# Reading an antibody interface on acyl carrier protein

The surface covered by this antibody Fv is one helix of a Pseudomonas acyl carrier protein, together with the loops and helices beside it, where acidic and hydrophobic side chains lie close together. All structures and binding outcomes here come from computation, not measurement.

Target: MADPHSEMVIRCIVERLGLDRPPPVETRLIDLGMDSLDIVELLEDINKETGETISVKAISEGTTVSQLTALTRVQ

Starting design: VH: QVQLVQSGAEVKKPGSSVKVSCKSSGGSFSSQFTSWVRQAPGQGLDWMGGIYHSYGLIAYAQKFQGRVTISADIFSNTAYMELNSLTSEDTAVYFCARRISSQPGFSLDVWGQGTTVTVSS VL: QSALTQPPAVSGTPGQRVTISCSGSDSNIVFPNVNWYQQFPGTAPKLLIYSNNKRPSVVPDRFSGSKSGTSASLAISGLQSEDEAEYYCAATDFLKPVLVFGGGTQLTVL

Structure prediction before any mutation:
Amino acid sequence: MADPHSEMVIRCIVERLGLDRPPPVETRLIDLGMDSLDIVELLEDINKETGETISVKAISEGTTVSQLTALTRVQ
Amino acid sequence: QVQLVQSGAEVKKPGSSVKVSCKSSGGSFSSQFTSWVRQAPGQGLDWMGGIYHSYGLIAYAQKFQGRVTISADIFSNTAYMELNSLTSEDTAVYFCARRISSQPGFSLDVWGQGTTVTVSS
Amino acid sequence: QSALTQPPAVSGTPGQRVTISCSGSDSNIVFPNVNWYQQFPGTAPKLLIYSNNKRPSVVPDRFSGSKSGTSASLAISGLQSEDEAEYYCAATDFLKPVLVFGGGTQLTVL
């Protein structure tokens, strides 16, 4: 059974970028063609779901989809 | 459907400040990013900064850092840009523009009509 | 100085295909997405191309965009006199939420 938070984050990515299928979770956000405003808007989408306020400052050039799910998880 | 209406033209003296408003109608204000772009006479487009309304996340172009303040009031659906310590080089048309959601990249697909600011002694 | 370089002027005749280039000035700066704007004198810019090669539904399909490496191109086929305008490329870095405009290209239709 898939983790609901990870499924939500992947859905936000797929919808934001117009992808045909989920990316591999080890894919870096930069390798998906995202720029800084795509990241800000993706975080807005995710924070709206979680009620949290994760900053773009938590993202680096090496950040992967799996790392994003970990960074945005509600405690 | 979304429209951006800016405040009227301003004539300012050097050393003063100007505050331009940008009121939006149609669509959700709180989930959007508003940019401010200026254009001096005969010159190109110059991005000044922007604000993500729901977070209050603010980014400024380095050229304007320290002189510009960008803000928003989600209850009135209005974004603001204030530029201080004006000189004649700040004479320009000031645009607000909005990133409408669901599109990748930094695309500004709705623009205000522009506000002419003239700085003269 | 803009990190995005455009030729200051391009010209063509009706019916021709013209291109406007946009290149990154620093090969170490990554611009994942390039957008294009059209501006007529005295009016606000209008979005023509987003995400390198995508077109808003209201923009005719004779406008197209492409990107290869640090270079991007706007192509206009079937050139018309009403295409005479200023054209700007724009891009944003991966991590810095700063929009950069190119210097603009004046298209003249002869």
């Amino acid at each position: 059974m898939a983790d609901p938070h990870s499924e939500m984050v992947i859905r936000c990515i797929v919808e934001r970028l117009g992808l045909d299928r989920p990316p591999p979770v080890e894919t870096r956000l930069i390798d998906l063609g995202m720029d800084s405003l795509d990241i800000v808007e993706l975080l807005e989408d995710i924070n709206k779901e979680t009620g949290e306020t994760i900053s773009v400052k938590a993202i680096s050039e090496g950040t992967t989809v799996s790392q994003l799910t970990a960074l945005t998880r509600v405690q | 459907q979304v429209q951006l209406v800016q405040s009227g033209a301003e004539v300012k003296k050097p050393g003063s400040s100007v505050k331009v408003s940008c009121k939006s109608s149609g669509g959700s204000f709180s989930s959007q990013f508003t940019s401010w772009v200026r254009q001096a006479p005969g010159q190109g487009l110059d991005w000044m900064g922007g604000i993500y309304h729901s977070y209050g996340l603010i980014a400024y172009a380095q050229k304007f850092q320290g002189r510009v303040t960008i803000s928003a009031d989600i209850f009135s659906n209005t974004a603001y840009m204030e530029l201080n310590s004006l000189t004649s080089e700040d004479t320009a048309v000031y645009f607000c523009a909005r990133r409408i959601s669901s599109q990748p990249g930094f695309s500004l697909d709705v623009w205000g009509q522009g506000t002419t600011v003239t700085v003269s002694s | 100085q803009s990190a995005l370089t455009q030729p200051p002027a391009v010209s063509g005749t009706p019916g021709q295909r013209v291109t406007i280039s946009c290149s990154g000035s620093d090969s170490n700066i990554v611009f994942p997405n390039v957008n294009w704007y059209q501006q007529f004198p005295g009016t606000a810019p209008k979005l023509l191309i987003y995400s390198n090669n995508k077109r808003p539904s209201v923009v005719p399909d004779r406008f197209s965009g492409s990107k290869s490496g640090t270079s991007a191109s706007l192509a206009i086929s079937g050139l018309q006199s009403e295409d005479e305008a200023e054209y700007y490329c724009a891009a944003t870095d991966f991590l810095k939420p700063v929009l950069v405009f190119g210097g603009g290209t004046q298209l003249t239709v002869l």

Residues are numbered sequentially along each chain. Each trial makes swaps in the reference, the best design so far, and is compared with it.

## 1. What do heavy-chain F33V and R99S do?

The pair is disfavored by the calculation. In the reference, F33 (CDR-H1) and R99 (CDR-H3) both rest against target L37, and R99 forms salt bridges with target D38 and E41. The variant has no reliable pose, so lost packing and charge pairing are only possible causes.

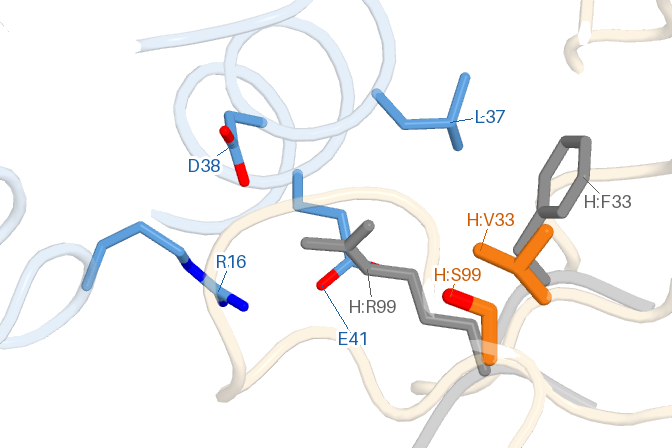
Heavy-chain F33V and R99S are laid onto the reference pose near target R16, L37, D38 and E41, with old side chains gray, new ones orange and target residues blue. Only one of the repeated predictions is pictured each time, with dashes for its possible hydrogen bonds; the description keeps to bonds found in a majority of the models.

## 2. How does heavy-chain Y55S fare in CDR-H2?

Computed binding holds steady. Tyrosine lies against target E44, whereas serine hydrogen-bonds to it, so one kind of contact may compensate for the other.

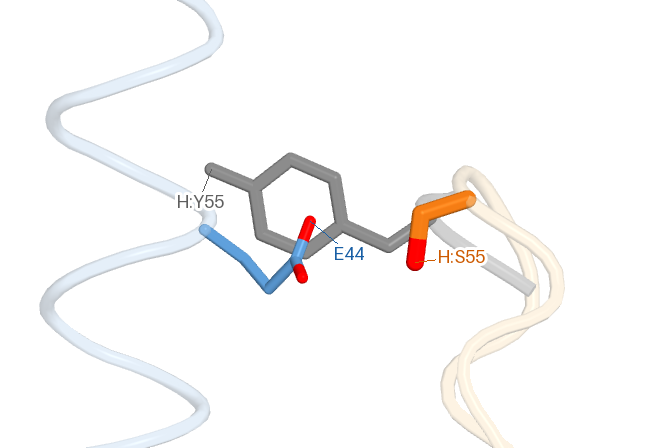
Heavy-chain Y55S is shown beside target E44, with the old binder laid onto the new pose.

## 3. What follows from light-chain L95D in CDR-L3?

Predicted binding hardly moves. Leucine contacts target I59 and S60, while aspartate only grazes target S36. Light-chain F94 also loses target L29, and heavy-chain Y55 gains target V40. The leucine's packing appears dispensable.

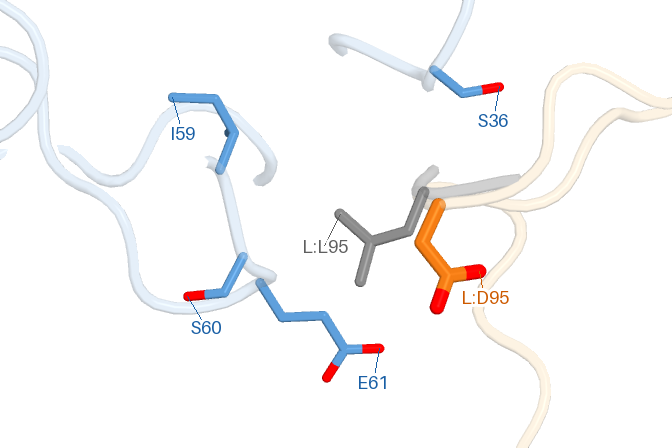
Light-chain L95D is shown with target S36, I59, S60 and E61.

## 4. What about heavy-chain R99G with light-chain F94I?

Computed binding goes down. Glycine cannot make the arginine's salt bridges, and isoleucine is smaller than the CDR-L3 ring that sits among target L29, I30, M34 and I39. No dependable pose emerges, and either swap could be responsible, although both variants lacking R99 are disfavored.

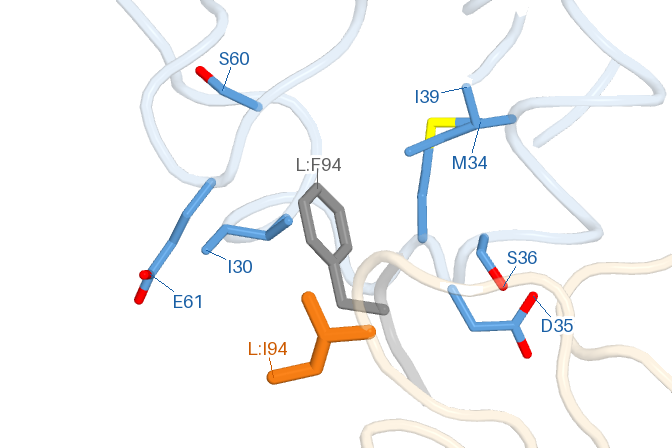
Light-chain F94I is shown near target I30, M34, S36 and I39.

## 5. What do heavy-chain S31P and S102A change?

The calculation is indifferent to them. Position 31 in CDR-H1 has no lasting target contact with either residue, and position 102 in CDR-H3 only brushes target R16 before and after.

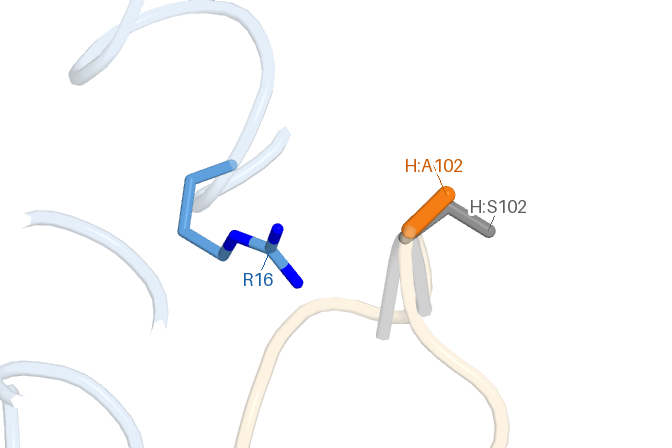
Heavy-chain S102A is shown beside target R16.

## 6. How do heavy-chain Y55M and S102V compare?

Predicted binding stays level. Methionine takes over the tyrosine's packing on target E44, and valine loses the faint touch on target R16. Nearby, the heavy-chain S101 backbone bonds to R16 and heavy-chain P104 meets target L17, without evident benefit.

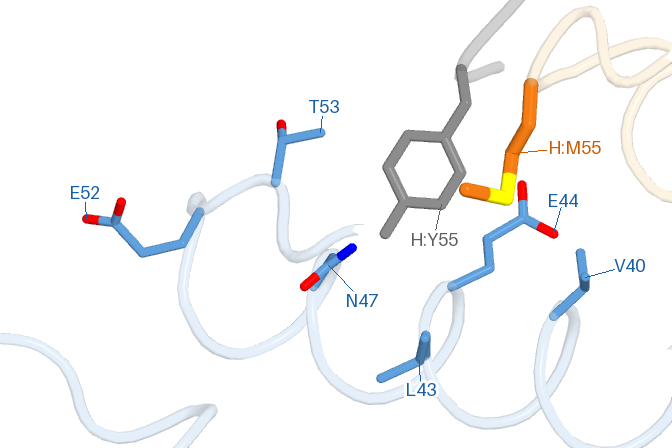
Heavy-chain Y55M is shown near target V40, L43 and E44.

## 7. What happens with heavy-chain S54Y and light-chain D93Q?

Computed binding is much the same. Neither residue at CDR-H2 position 54 engages the target steadily. In CDR-L3, Q93 keeps the backbone-to-backbone hydrogen bond with target S36, which needs no particular side chain. Other bonds to S36 from this position and light-chain K96 disappear, while heavy-chain Y55 gains target V40.

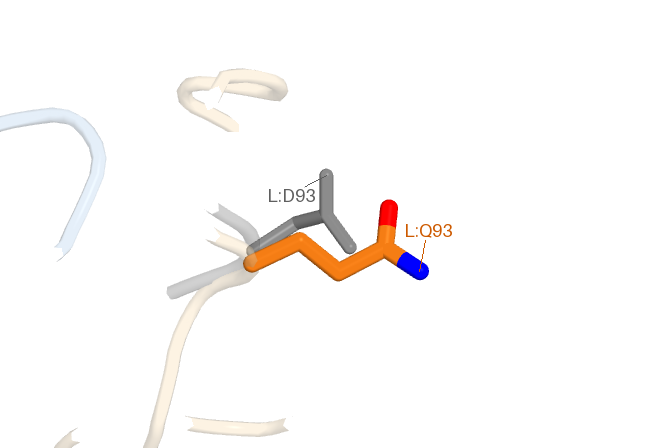
Light-chain D93Q is shown with no target residue close enough to draw.

## 8. What do heavy-chain P104T and light-chain P32V do?

They are predicted to boost binding greatly, and this design becomes the reference. In CDR-H3, threonine settles against target L17, which proline only skims. In CDR-L1, valine contacts target I30 and G33 in place of proline's G33, M34 and D35.

Light-chain T92 also gains a hydrogen bond to target D35, while light-chain D93 loses one to target S36, and heavy-chain Y55 replaces L57 against target V40. Removing the prolines may let the loops fit closer to hydrophobic side chains, but neither swap is tested alone.

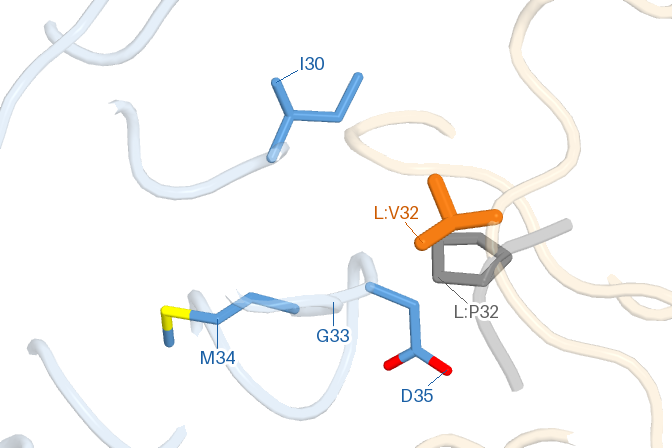
Light-chain P32V is shown with target I30, G33, M34 and D35.

## 9. Where do heavy-chain F33L and G105S lead?

Computed binding is essentially unchanged. Leucine still meets target L37, suggesting that this contact needs no ring. In CDR-H3, serine trades glycine's backbone bond to target D38 for a hydrogen bond to target D35. Heavy-chain T104 loses target L17.

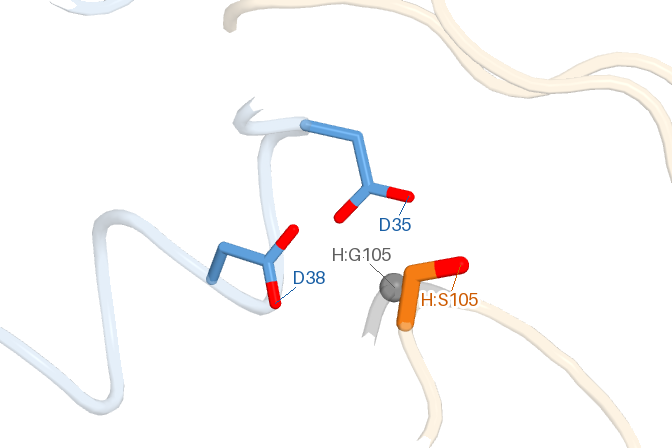
Heavy-chain G105S is shown with target D35 and D38.

## 10. How do heavy-chain G105A and F106L fare in CDR-H3?

Together they are predicted to impair binding. Alanine loses the backbone bond to target D38 and offers no hydroxyl instead. Leucine keeps its backbone bond to target D35 but lacks the ring's packing on target L37. Either loss could matter. Heavy-chain T104 also leaves target L17, though that is tolerated in trial 9.

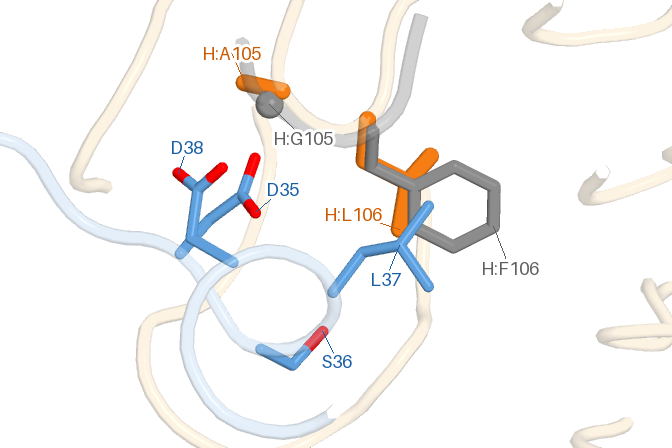
Heavy-chain G105A and F106L are shown with target D35, S36, L37 and D38.

## 11. What does light-chain K96I do in CDR-L3?

Predicted binding neither rises nor falls appreciably. Both residues bond to target S36 through their backbone, which probably explains why the side chain matters little.

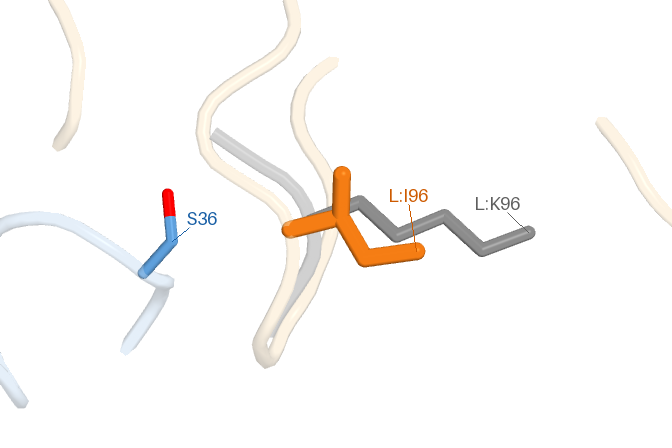
Light-chain K96I is shown beside target S36.

## 12. What does light-chain P97I do in CDR-L3?

It is predicted to improve binding and is carried into the reference. Proline grazes target S36, and isoleucine grazes both S36 and L37. A branched hydrocarbon suits a leucine neighbor, but such faint contacts do not fully explain the gain.

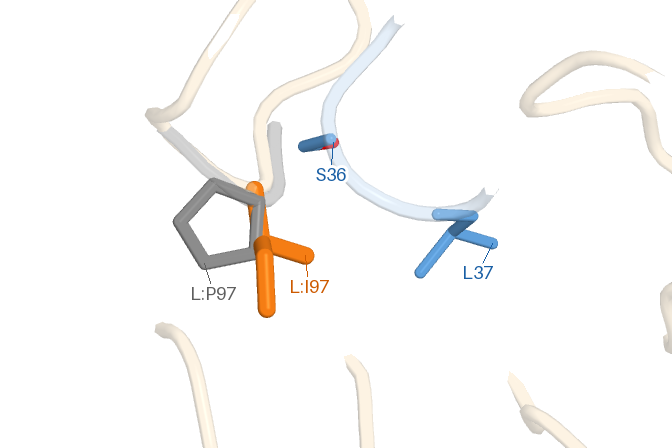
Light-chain P97I is shown with target S36 and L37.

## 13. What is the effect of light-chain F94L?

Computed binding goes down sharply. Leucine keeps the backbone bond with target S36 and contact with target I30, I39 and E61, but loses target L29, M34 and I59. This lone swap suggests that being hydrophobic is not enough here: the pocket seems to need the ring's size and shape.

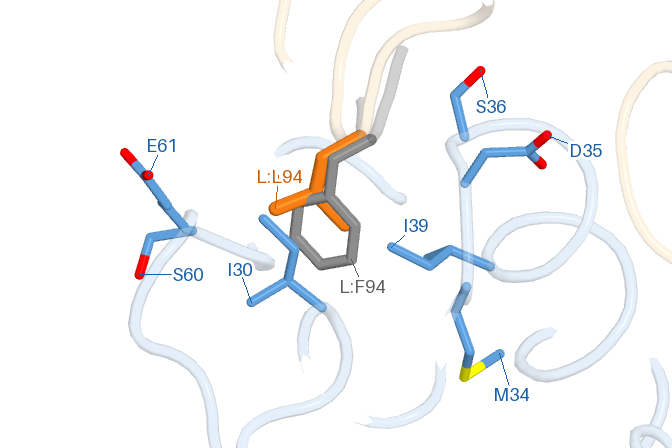
Light-chain F94L is shown near target I30, M34, S36, I39 and E61.

## 14. What comes of heavy-chain D109A and light-chain T92S?

The calculation favors the pair, which joins the reference. Position 109 in CDR-H3 has no steady target contact either way, and S92 in CDR-L3 preserves threonine's hydrogen bond and packing with target D35. Light-chain N33 now packs against D35 too, and light-chain I97 closes on target S36 and L37, while heavy-chain R99 loses its salt bridge with target D38.

Closer light-chain packing may help, as may shedding a negative charge when facing an acidic target. The swaps' contributions cannot be separated.

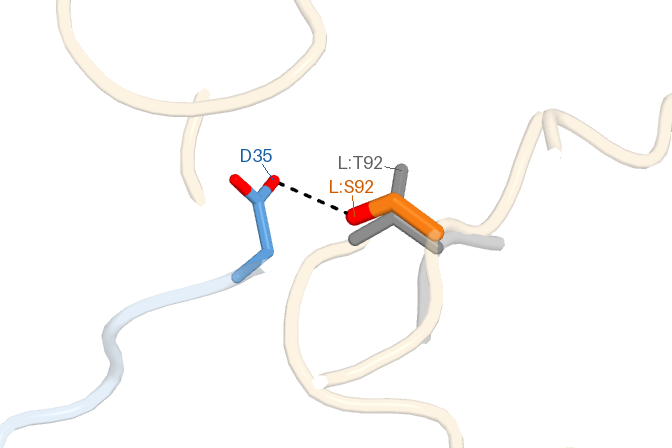
Light-chain T92S is shown beside target D35.

## 15. What about heavy-chain S31K and Q103L?

Computed binding barely shifts. Lysine brings a like charge near target K48, where serine has no lasting contact, apparently at little cost. Position 103 in CDR-H3 engages the target with neither residue.

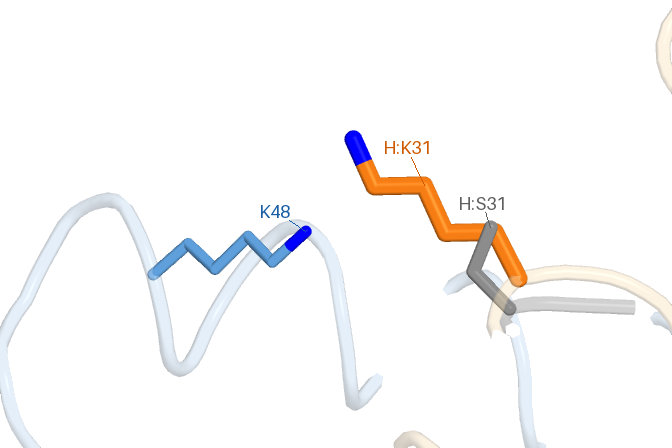
Heavy-chain S31K is shown near target K48.

## 16. How do heavy-chain Y55V and S102E fare?

The calculation shows no clear preference. Valine contacts target E44 instead of tyrosine's V40, and position 102 stays unengaged. Heavy-chain Y52 and S54 let go of E44, with Y52 bonding to target E41 instead. This edge seems to accept several arrangements.

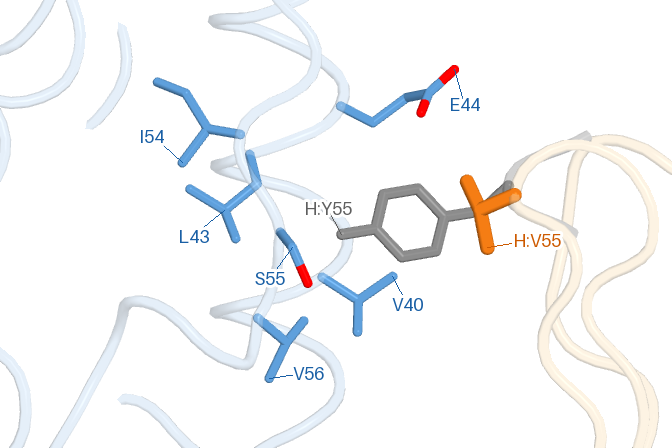
Heavy-chain Y55V is shown near target V40, L43 and E44.

## 17. What does light-chain K96I do in the current reference?

Predicted binding again stays level. Even with I97 next door, the backbone bond to target S36 persists with either side chain.

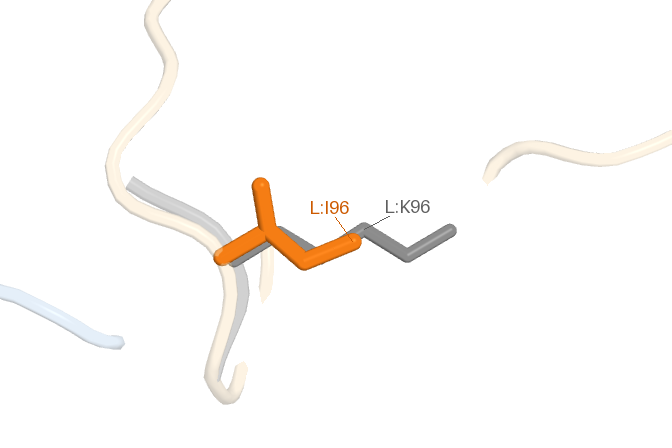
Light-chain K96I is shown with no target residue close enough to draw.

## What this target wants from a binder

The best design comes from trial 14 and is predicted to bind far better than the start, with a confidently modelled interface. It carries heavy-chain P104T and D109A and light-chain P32V, T92S and P97I.

Final design: VH: QVQLVQSGAEVKKPGSSVKVSCKSSGGSFSSQFTSWVRQAPGQGLDWMGGIYHSYGLIAYAQKFQGRVTISADIFSNTAYMELNSLTSEDTAVYFCARRISSQTGFSLAVWGQGTTVTVSS VL: QSALTQPPAVSGTPGQRVTISCSGSDSNIVFVNVNWYQQFPGTAPKLLIYSNNKRPSVVPDRFSGSKSGTSASLAISGLQSEDEAEYYCAASDFLKIVLVFGGGTQLTVL

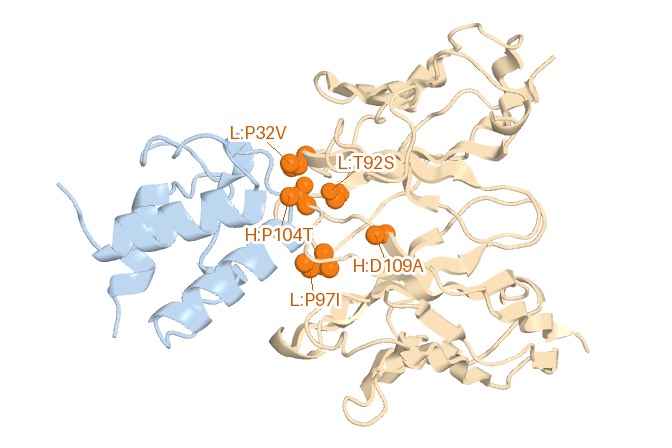
The final complex is shown with the target pale blue, the binder pale orange and side chains that differ from the start as orange spheres.

The predictions most clearly favor phenylalanine at light-chain 94, in the pocket lined by target L29, I30, M34, I39 and I59. They also favor isoleucine over proline at light-chain 97, one of several hydrophobic neighbors of target L37, along with heavy-chain F33 and F106. Target S36 is held by the CDR-L3 backbone, and target D35 by polar groups such as light-chain N33 and S92.

Heavy-chain T104 with light-chain V32, and heavy-chain A109 with light-chain S92, are favored as pairs. Heavy-chain 31, 55 and 102 and light-chain 95 and 96 tolerate the changes tried.

The predictions argue against shrinking light-chain F94. On the less certain evidence of paired swaps, they also argue against removing the positive charge of heavy-chain R99 opposite target E41, or combining heavy-chain G105A with F106L.